# Designing a nanobody against archaeal Rpo7

The target is the archaeal DNA-directed RNA polymerase subunit Rpo7.

Target sequence: MFKLVTLEDTIRIPPEKFGQPIESVGYEQLRMKYEGIVDEELGYVIAVIDIKVNPVGKIIPGDGATFHKVTFSLLTFYPIIHEIVEGEVVEIAEFGAFVRIGPIDALLHVSQLMDDFITYDEKQGVLMGKETKRTLTTGDPVRVRITAVSLGRGGSGKIGVTARQPFLGKFEWIEQEIAQISGKEAEQTKPEQAESEEKGE

Starting nanobody, numbered sequentially along its chain: EVKLVESGGGLVQPGGSLRLSCAASGSTNSIDLMGWYRQTPGKQRDLVADIAWNGITRYGDSVKGRFTISRDNTKNTVYLQMNSLKPEDTAVYYCYGLLAPDNDYWGQGTQVTVSS

Backbone model:
């Protein structure tokens, strides 16, 4: 989920930057401080926007800089467990894939990919279902559900996702699943079939 | 720069146990995937076990049921409990870490020798 969060902070304008617009100096400092961080409360900080710098600065003895209060907004992305999101495969390996969802990469472990035996072709960078012949490679668009989130200081947080549920996975597979249901509905103008709901582990 | 430091290797009798540890230093981030590979002279490195940050594990066929992998995300440390050791488990064990995207790290390796 994307959010806008309004914060207040203080910027330091050193003497060498006194000739620059105050908002430009403040914006650069706030970008360096906030953009790209991962925080338990904020999630992923994407951008600093709507900066308003108090033009009246304060001086601290012994420091030639001026200190200004600033109000600004952060555009953030907060991953929510059970949320269904769409993304793009950016990396394939034997253990699974990394899927870019918004500003962060999530792990799609091979056990969460599909209900099939999975083989990995290292030379082509492809994961393939043995029975279904379904393939996944870099660049593929996917729909996944967030199943695990761990946010912390000091870099990117961690997100785990699954594609092993109805209407999740590669868009091509989802289209095939929808087409099969549409075909069954056309045939079910001739009555009867009980749905079987079995979950494999 | 991430560095992986293994410990816990050594000489053990058949049927014995060892516990390997690997700590990642130089990273403020949790490592996405950590694990162990092993190599005997003249052969390719084989997966022993790995574990994702969210606890999902994968084991090589020859070690299933005997080896257990675990990790402590707060210490960026992975552990391999090796039980019921056999002479064919003799190898150099390499710690592996992946910090996405495309940042692979390998330890220097620790020798495990299983013999009478």
């Amino acid at each position: 989920m994307f959010k806008l969060v309004t914060l207040e902070d203080t910027i330091r304008i050193p003497p060498e930057k006194f000739g620059q617009p105050i908002e430009s100096v403040g914006y650069e400092q706030l970008r360096m401080k906030y953009e790209g961080i991962v925080d338990e409360e904020l999630g992923y900080v994407i951008a600093v926007i709507d900066i308003k710098v108090n033009p009246v600065g304060k001086i601290i003895p012994g420091d030639g800089a001026t200190f200004h209060k600033v109000t600004f907004s952060l555009l953030t992305f907060y991953p929510i467990i059970h949320e269904i999101v769409e993304g793009e495969v950016v990396e394939i390996a034997e253990f699974g894939a990394f899927v870019r969802i918004g500003p962060i990469d999530a792990l799609l472990h091979v056990s969460q990919l599909m209900d099939d035996f999975i083989t990995y072709d290292e030379k082509q960078g492809v994961l393939m279902g043995k029975e279904t012949k379904r393939t996944l490679t870099t660049g593929d668009p996917v729909r996944v559900r967030i199943t695990a989130v761990s946010l912390g200081r000091g870099g990117s947080g961690k997100i785990g996702v699954t594609a092993r549920q109805p209407f999740l996975g590669k868009f091509e597979w989802i289209e095939q699943e929808i087409a099969q249901i549409s075909g069954k509905e056309a045939e079910q103008t001739k009555p009867e079939q009980a749905e079987s709901e079995e979950k494999g582990e | 720069e991430v560095k992986l430091v293994e410990s816990g290797g050594g000489l053990v009798q058949p049927g014995g146990s060892l516990r390997l540890s690997c700590a990642a230093s130089g990273s403020t981030n949790s490592i996405d995937l950590m694990g162990w590979y092993r190599q005997t002279p003249g052969k390719q490195r084989d997966l022993v076990a790995d574990i994702a940050w969210n606890g999902i594990t994968r084991y090589g066929d020859s070690v299933k049921g005997r080896f257990t992998i675990s990790r402590d995300n707060t210490k960026n440390t992975v552990y391999l409990q090796m039980n019921s050791l056999k002479p064919e488990d003799t190898a150099v064990y390499y710690c592996y870490g992946l910090l996405a995207p495309d940042n692979d790290y390998w330890g220097q390796g620790t020798q495990v020798t299983v013999s009478s």

Every structure and binding outcome described here comes from computational prediction, not from measurement.

## Mutant 1: D32N

D32N, in the binder's CDR1, is predicted to bind better than the starting design. D32 lies against target F98 and K158 and forms a salt bridge with the lysine. The similarly shaped but neutral asparagine keeps both contacts without the bridge.

Elsewhere, binder D50 gains a hydrogen bond to target H109, and binder R58 shifts from target F95 to H109 and V110. Binder S30 loses its backbone hydrogen bond to target K158, and binder A100 draws back from target F98. This rearrangement may outweigh the lost charge pair. D32N is carried forward.

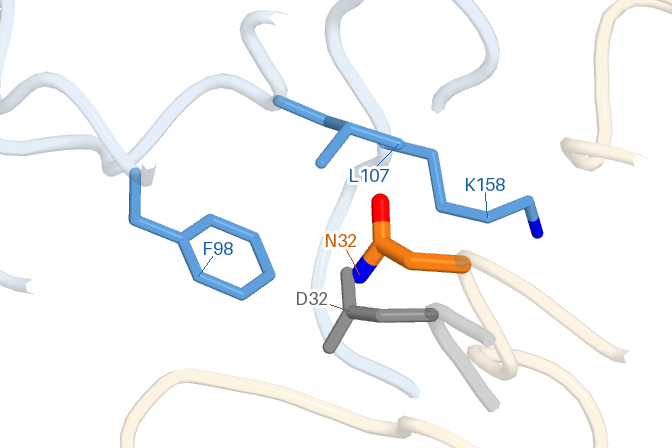
D32N, with the old side chain in gray, the new one in orange, and target F98, L107 and K158 in blue. Here and below, any dashes link polar atoms that lie close in one sampled model; a bond that most other predictions lack is treated as absent in the text.

## Mutant 2: N32L

N32L is predicted to be strongly deleterious relative to the best design so far. N32 rests against target F98 and K158, whereas the leucine mutant cannot be placed reliably on the target. Leucine is similar in size but lacks the amide, suggesting that polarity matters beside the lysine. N32 stays.

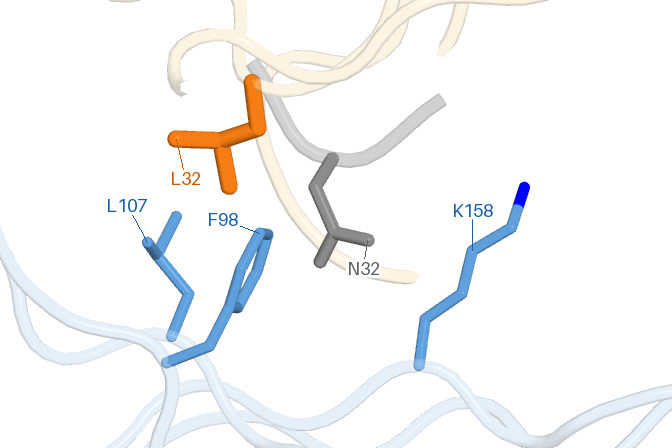
N32L beside target F98, L107 and K158.

## Mutant 3: Y96F

Y96F, in CDR3, is predicted to bind more weakly and is dropped. Binder Y96 only grazes target F95, and phenylalanine makes no consistent contact. The missing hydroxyl may help position this side chain or its neighbors, though so marginal a contact explains little.

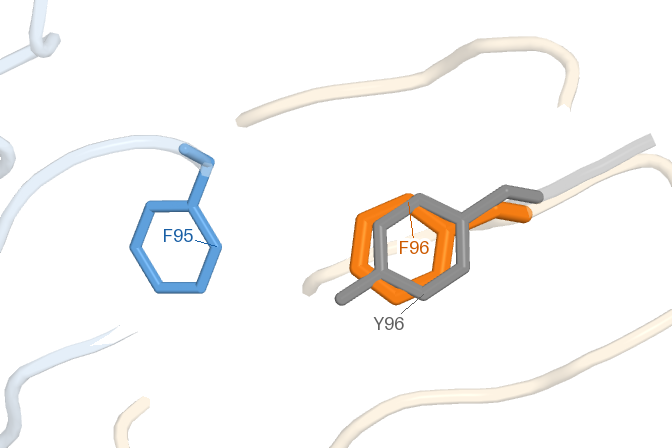
Y96F near target F95.

## Mutant 4: A100F

A100F, also in CDR3, scores far below the best design so far. The alanine lightly brushes target E91 and F98, and with phenylalanine the model finds no convincing complex. Although aromatic rings often pair well, there may be no room for one here. A100 is retained.

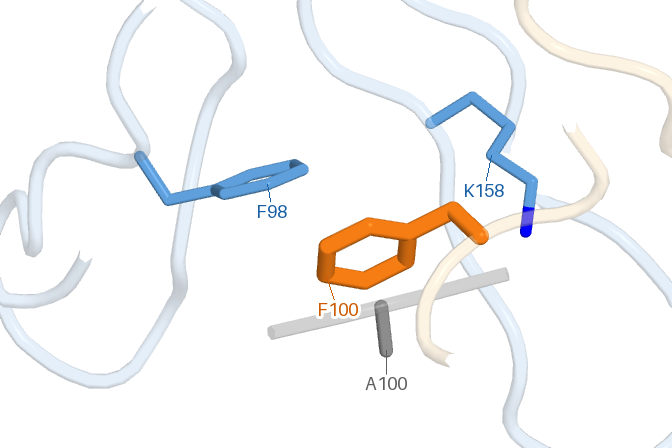
A100F with target F98 and K158.

## Mutant 5: N32S

N32S is much less likely to bind, by the model, and is discarded. Where asparagine meets target F98 and K158, serine leaves the binding arrangement uncertain. Serine is polar but shorter, so together with N32L this suggests that the position needs both reach and polarity.

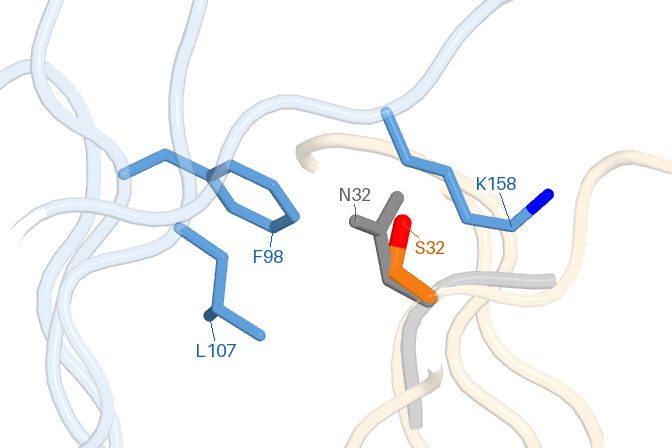
N32S next to target F98, L107 and K158.

## Mutant 6: S30T

S30T, in CDR1, is predicted to be neutral. Binder S30 sits at the fringe of target S156 and K158, while T30 makes a backbone hydrogen bond to K158. Neither that bond nor the extra methyl group brings an evident net benefit, so S30 stays.

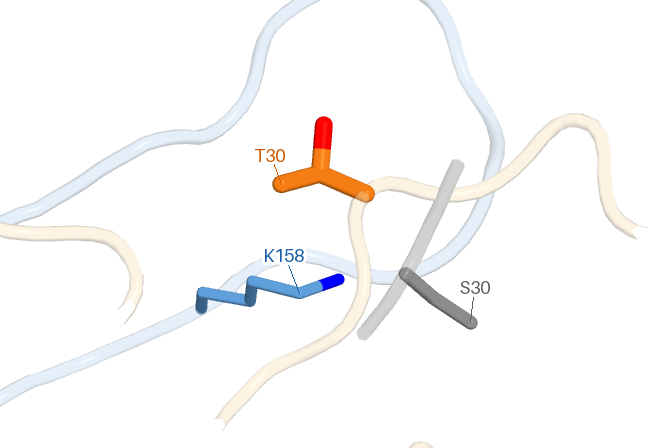
S30T near target K158, with the old binder superimposed on the new pose.

## Mutant 7: A100L

A100L is predicted to bind far worse and is not kept. Alanine's light contact with target E91 and F98 gives way to a complex that cannot be modelled with confidence. An aliphatic and an aromatic replacement now fare alike, pointing to bulk as the likely problem.

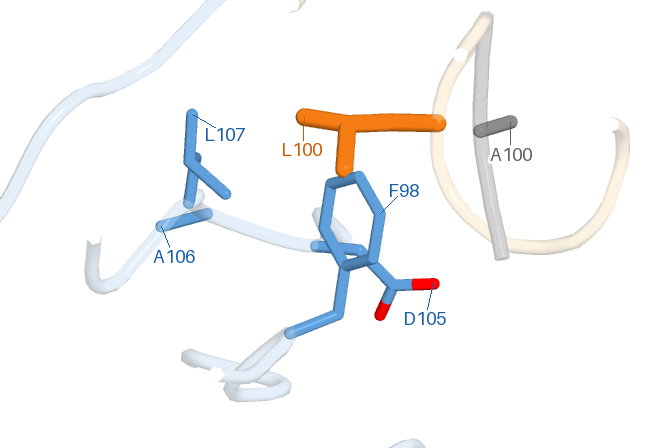
A100L superimposed on the earlier design's pose, with target F98, D105, A106 and L107.

## Mutant 8: L33V

L33V, in CDR1, scores below the best design so far. Both side chains make hydrophobic contact with F95, in a target loop. With valine, binder S30 regains its backbone hydrogen bond to target K158, but binder D50 loses its bond to target H109. The shorter side chain may make the binder settle differently, at the expense of that bond. L33 is retained.

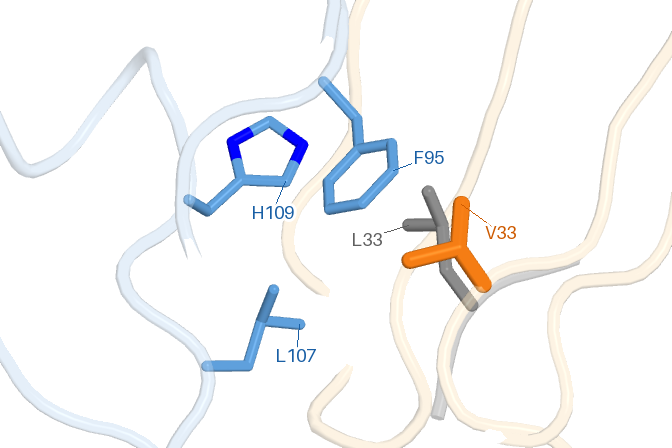
L33V among target F95, L107 and H109.

## Mutant 9: S30Y

S30Y is predicted to be strongly deleterious and is set aside. In place of serine's slight contacts with target S156 and K158, tyrosine makes the same backbone hydrogen bond to K158 as threonine does. The contacts therefore do not explain the drop, though the large ring may be hard to accommodate.

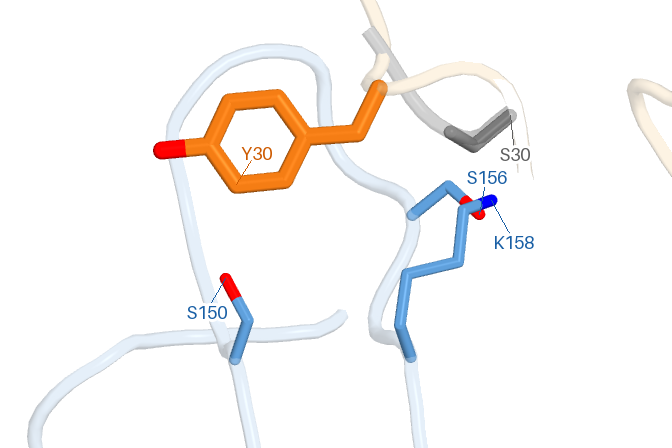
S30Y beside target S150, S156 and K158.

## Mutant 10: I31L

I31L, in CDR1, is predicted to bind more tightly. Both isomers only skim target K158, but neighboring binder S30 recovers its backbone hydrogen bond to that lysine. The bond also appears in mutants that bring no gain, so it is not a sufficient explanation. Moving the side chain's branch away from the backbone may suit the loop's shape. I31L joins D32N in the best design so far.

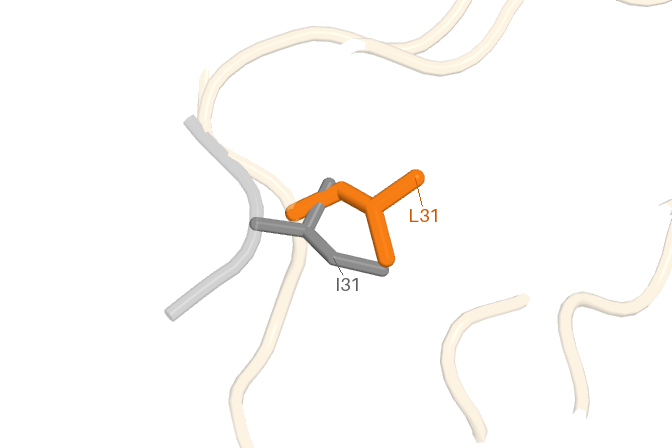
I31L, with no target residue close enough to be drawn.

## Mutant 11: D50M

D50M, in CDR2, scores far below the best design so far. Binder D50 hydrogen-bonds to target H109, and the longer, nonpolar methionine yields no dependable placement of the binder. As with L33V, the result suggests that this polar pairing matters, although added bulk could contribute. D50 stays.

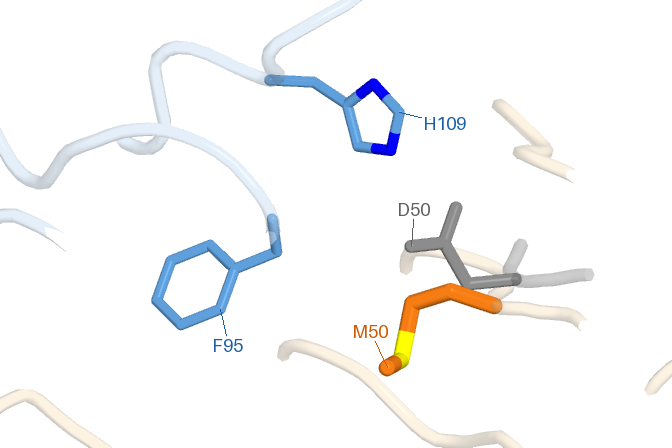
D50M with target F95 and H109.

## Mutant 12: Y96I

Y96I is predicted to bind much more weakly and is dropped. Tyrosine's faint contact with target F95 disappears, and over in CDR1, binder N29 loses a hydrogen bond to target S156. Since removing the hydroxyl is costly and replacing the ring more so, Y96 may support the shape of the binding surface.

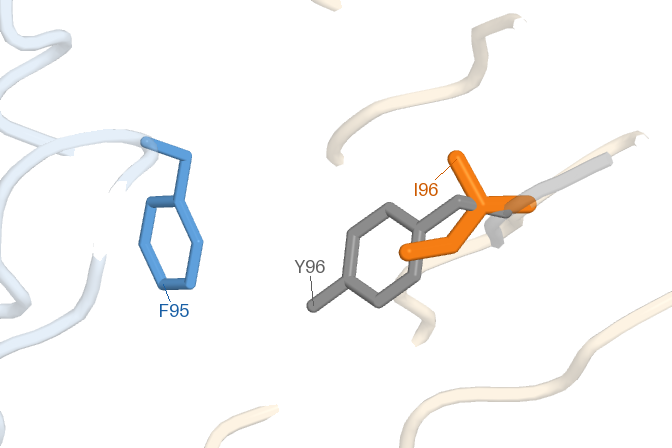
Y96I near target F95.

## Mutant 13: P101G

P101G, in CDR3, makes binding far less likely, by the model. The proline ring sits against F98 and D105 on the target's strands, while the glycine mutant has no well-defined bound position. Glycine removes that contact surface and frees the backbone, and either effect could be responsible. P101 is kept.

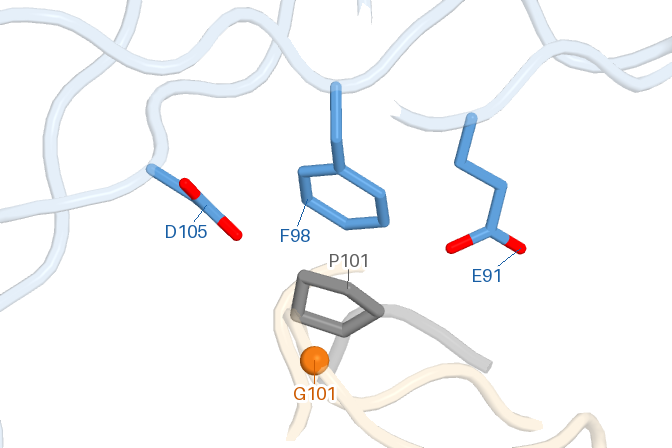
P101G beside target E91, F98 and D105.

## Mutant 14: N54D

N54D, in CDR2, is predicted to be beneficial. Both residues lie against A148 on a target strand, so the contacts do not account for the gain. The substitution adds negative charge with little change in shape, making a longer-range electrostatic effect one possibility. N54D is carried forward with I31L+D32N.

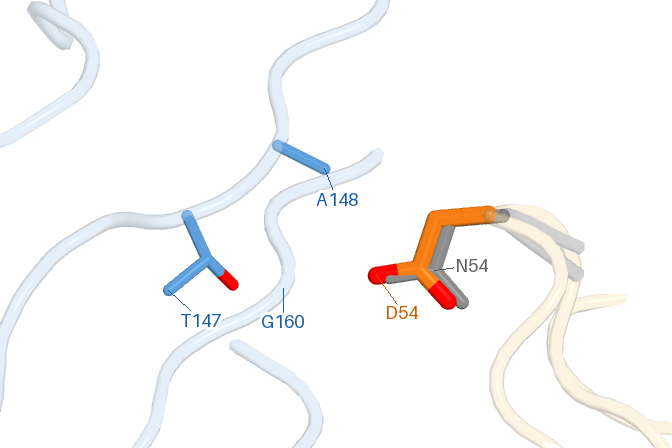
N54D with target T147, A148 and G160.

## Mutant 15: D104H

D104H, in CDR3, scores level with the best design so far and is not adopted. Neither aspartate nor histidine engages the target consistently, which probably explains why the change in charge and shape is tolerated.

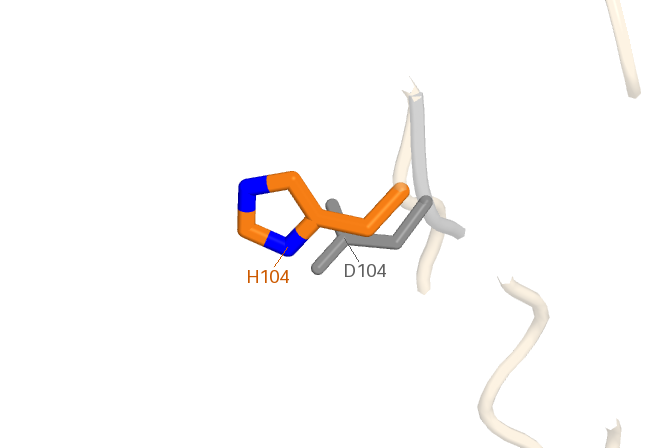
D104H, with no target residue near enough to appear.

## Mutant 16: A100G

A100G is predicted to be neutral, so alanine remains. Both residues make only glancing contact with target F98. The methyl group thus seems dispensable, and alongside A100F and A100L this suggests that the position mainly needs to be small.

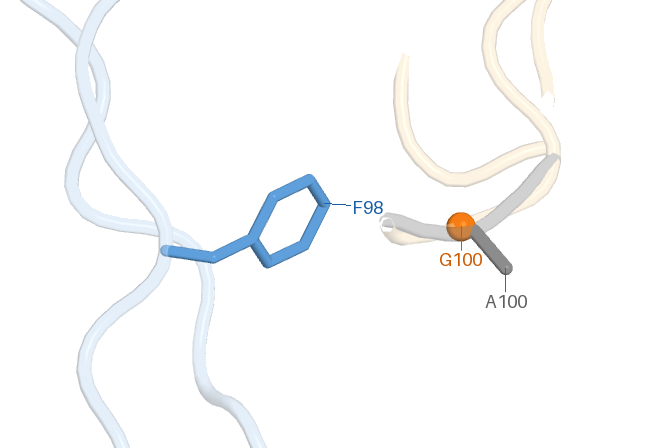
A100G next to target F98.

## Mutant 17: W53S

W53S, in CDR2, is predicted to bind worse. Tryptophan spreads across target A148, V149, S150, K158 and I159, whereas serine just reaches K158. The broad indole probably covers these strands in a way that a small polar group cannot. W53 is retained.

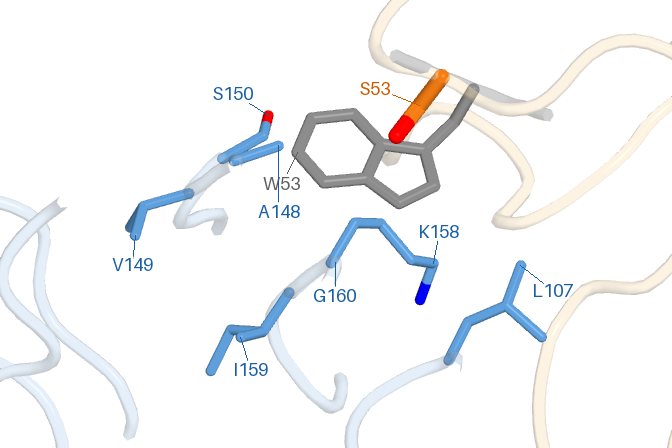
W53S with target residues including A148, V149, S150, K158 and I159.

## Mutant 18: L31W

L31W scores about the same as the best design so far and is not taken forward. Like leucine, tryptophan scarcely meets target K158, while binder P101 loses its contact with target D105. Tolerance of so large a residue suggests that side chain 31 lies mostly outside the interface.

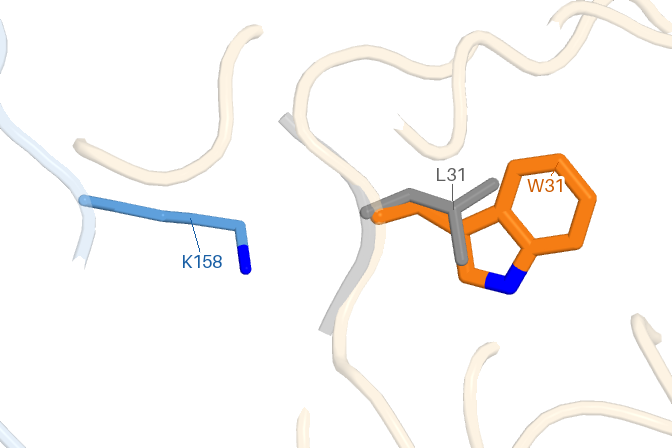
L31W near target K158.

## The final design: I31L+D32N+N54D

The best design overall carries I31L+D32N+N54D. It is predicted to bind far better than the starting nanobody, and its interface is modelled with confidence.

Final sequence: EVKLVESGGGLVQPGGSLRLSCAASGSTNSLNLMGWYRQTPGKQRDLVADIAWDGITRYGDSVKGRFTISRDNTKNTVYLQMNSLKPEDTAVYYCYGLLAPDNDYWGQGTQVTVSS

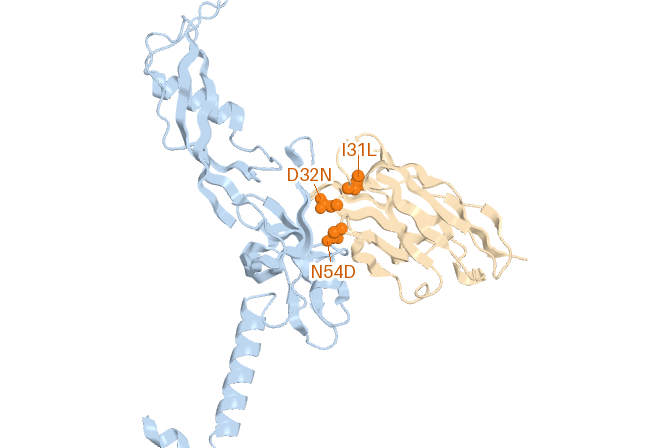
The final complex, with the target in pale blue, the binder in pale orange and the side chains changed by I31L+D32N+N54D as orange spheres.

## What this target wants from a binder

The predictions favor nonpolar cover for target F95 and F98, supplied by binder L33, L98 and P101, and a broad aromatic residue at binder position 53 over target A148 to S150, K158 and I159. Beside target F98 and K158, they prefer asparagine at binder position 32 to aspartate, serine or leucine. They also favor aspartate at binder position 50, hydrogen-bonded to target H109. Binder L31, D54 and Y96 are favored for reasons that direct contacts leave unclear, with tryptophan doing about as well at position 31.

Around this core, binder Y37 and R58 make polar contacts with target E94, binder N29 bonds to target S156, and binder I56 rests against target H109 and Q112. Binder D102 makes a backbone hydrogen bond to target E91 despite their like charges. These binder positions, like L98, are untested by substitution.

The predictions argue against bulky residues at binder positions 30 and 100, smaller ones at 33 and 53, methionine at 50, phenylalanine or isoleucine at 96, and glycine at 101. The substitutions they reward keep side-chain size nearly constant while adjusting charge or branching.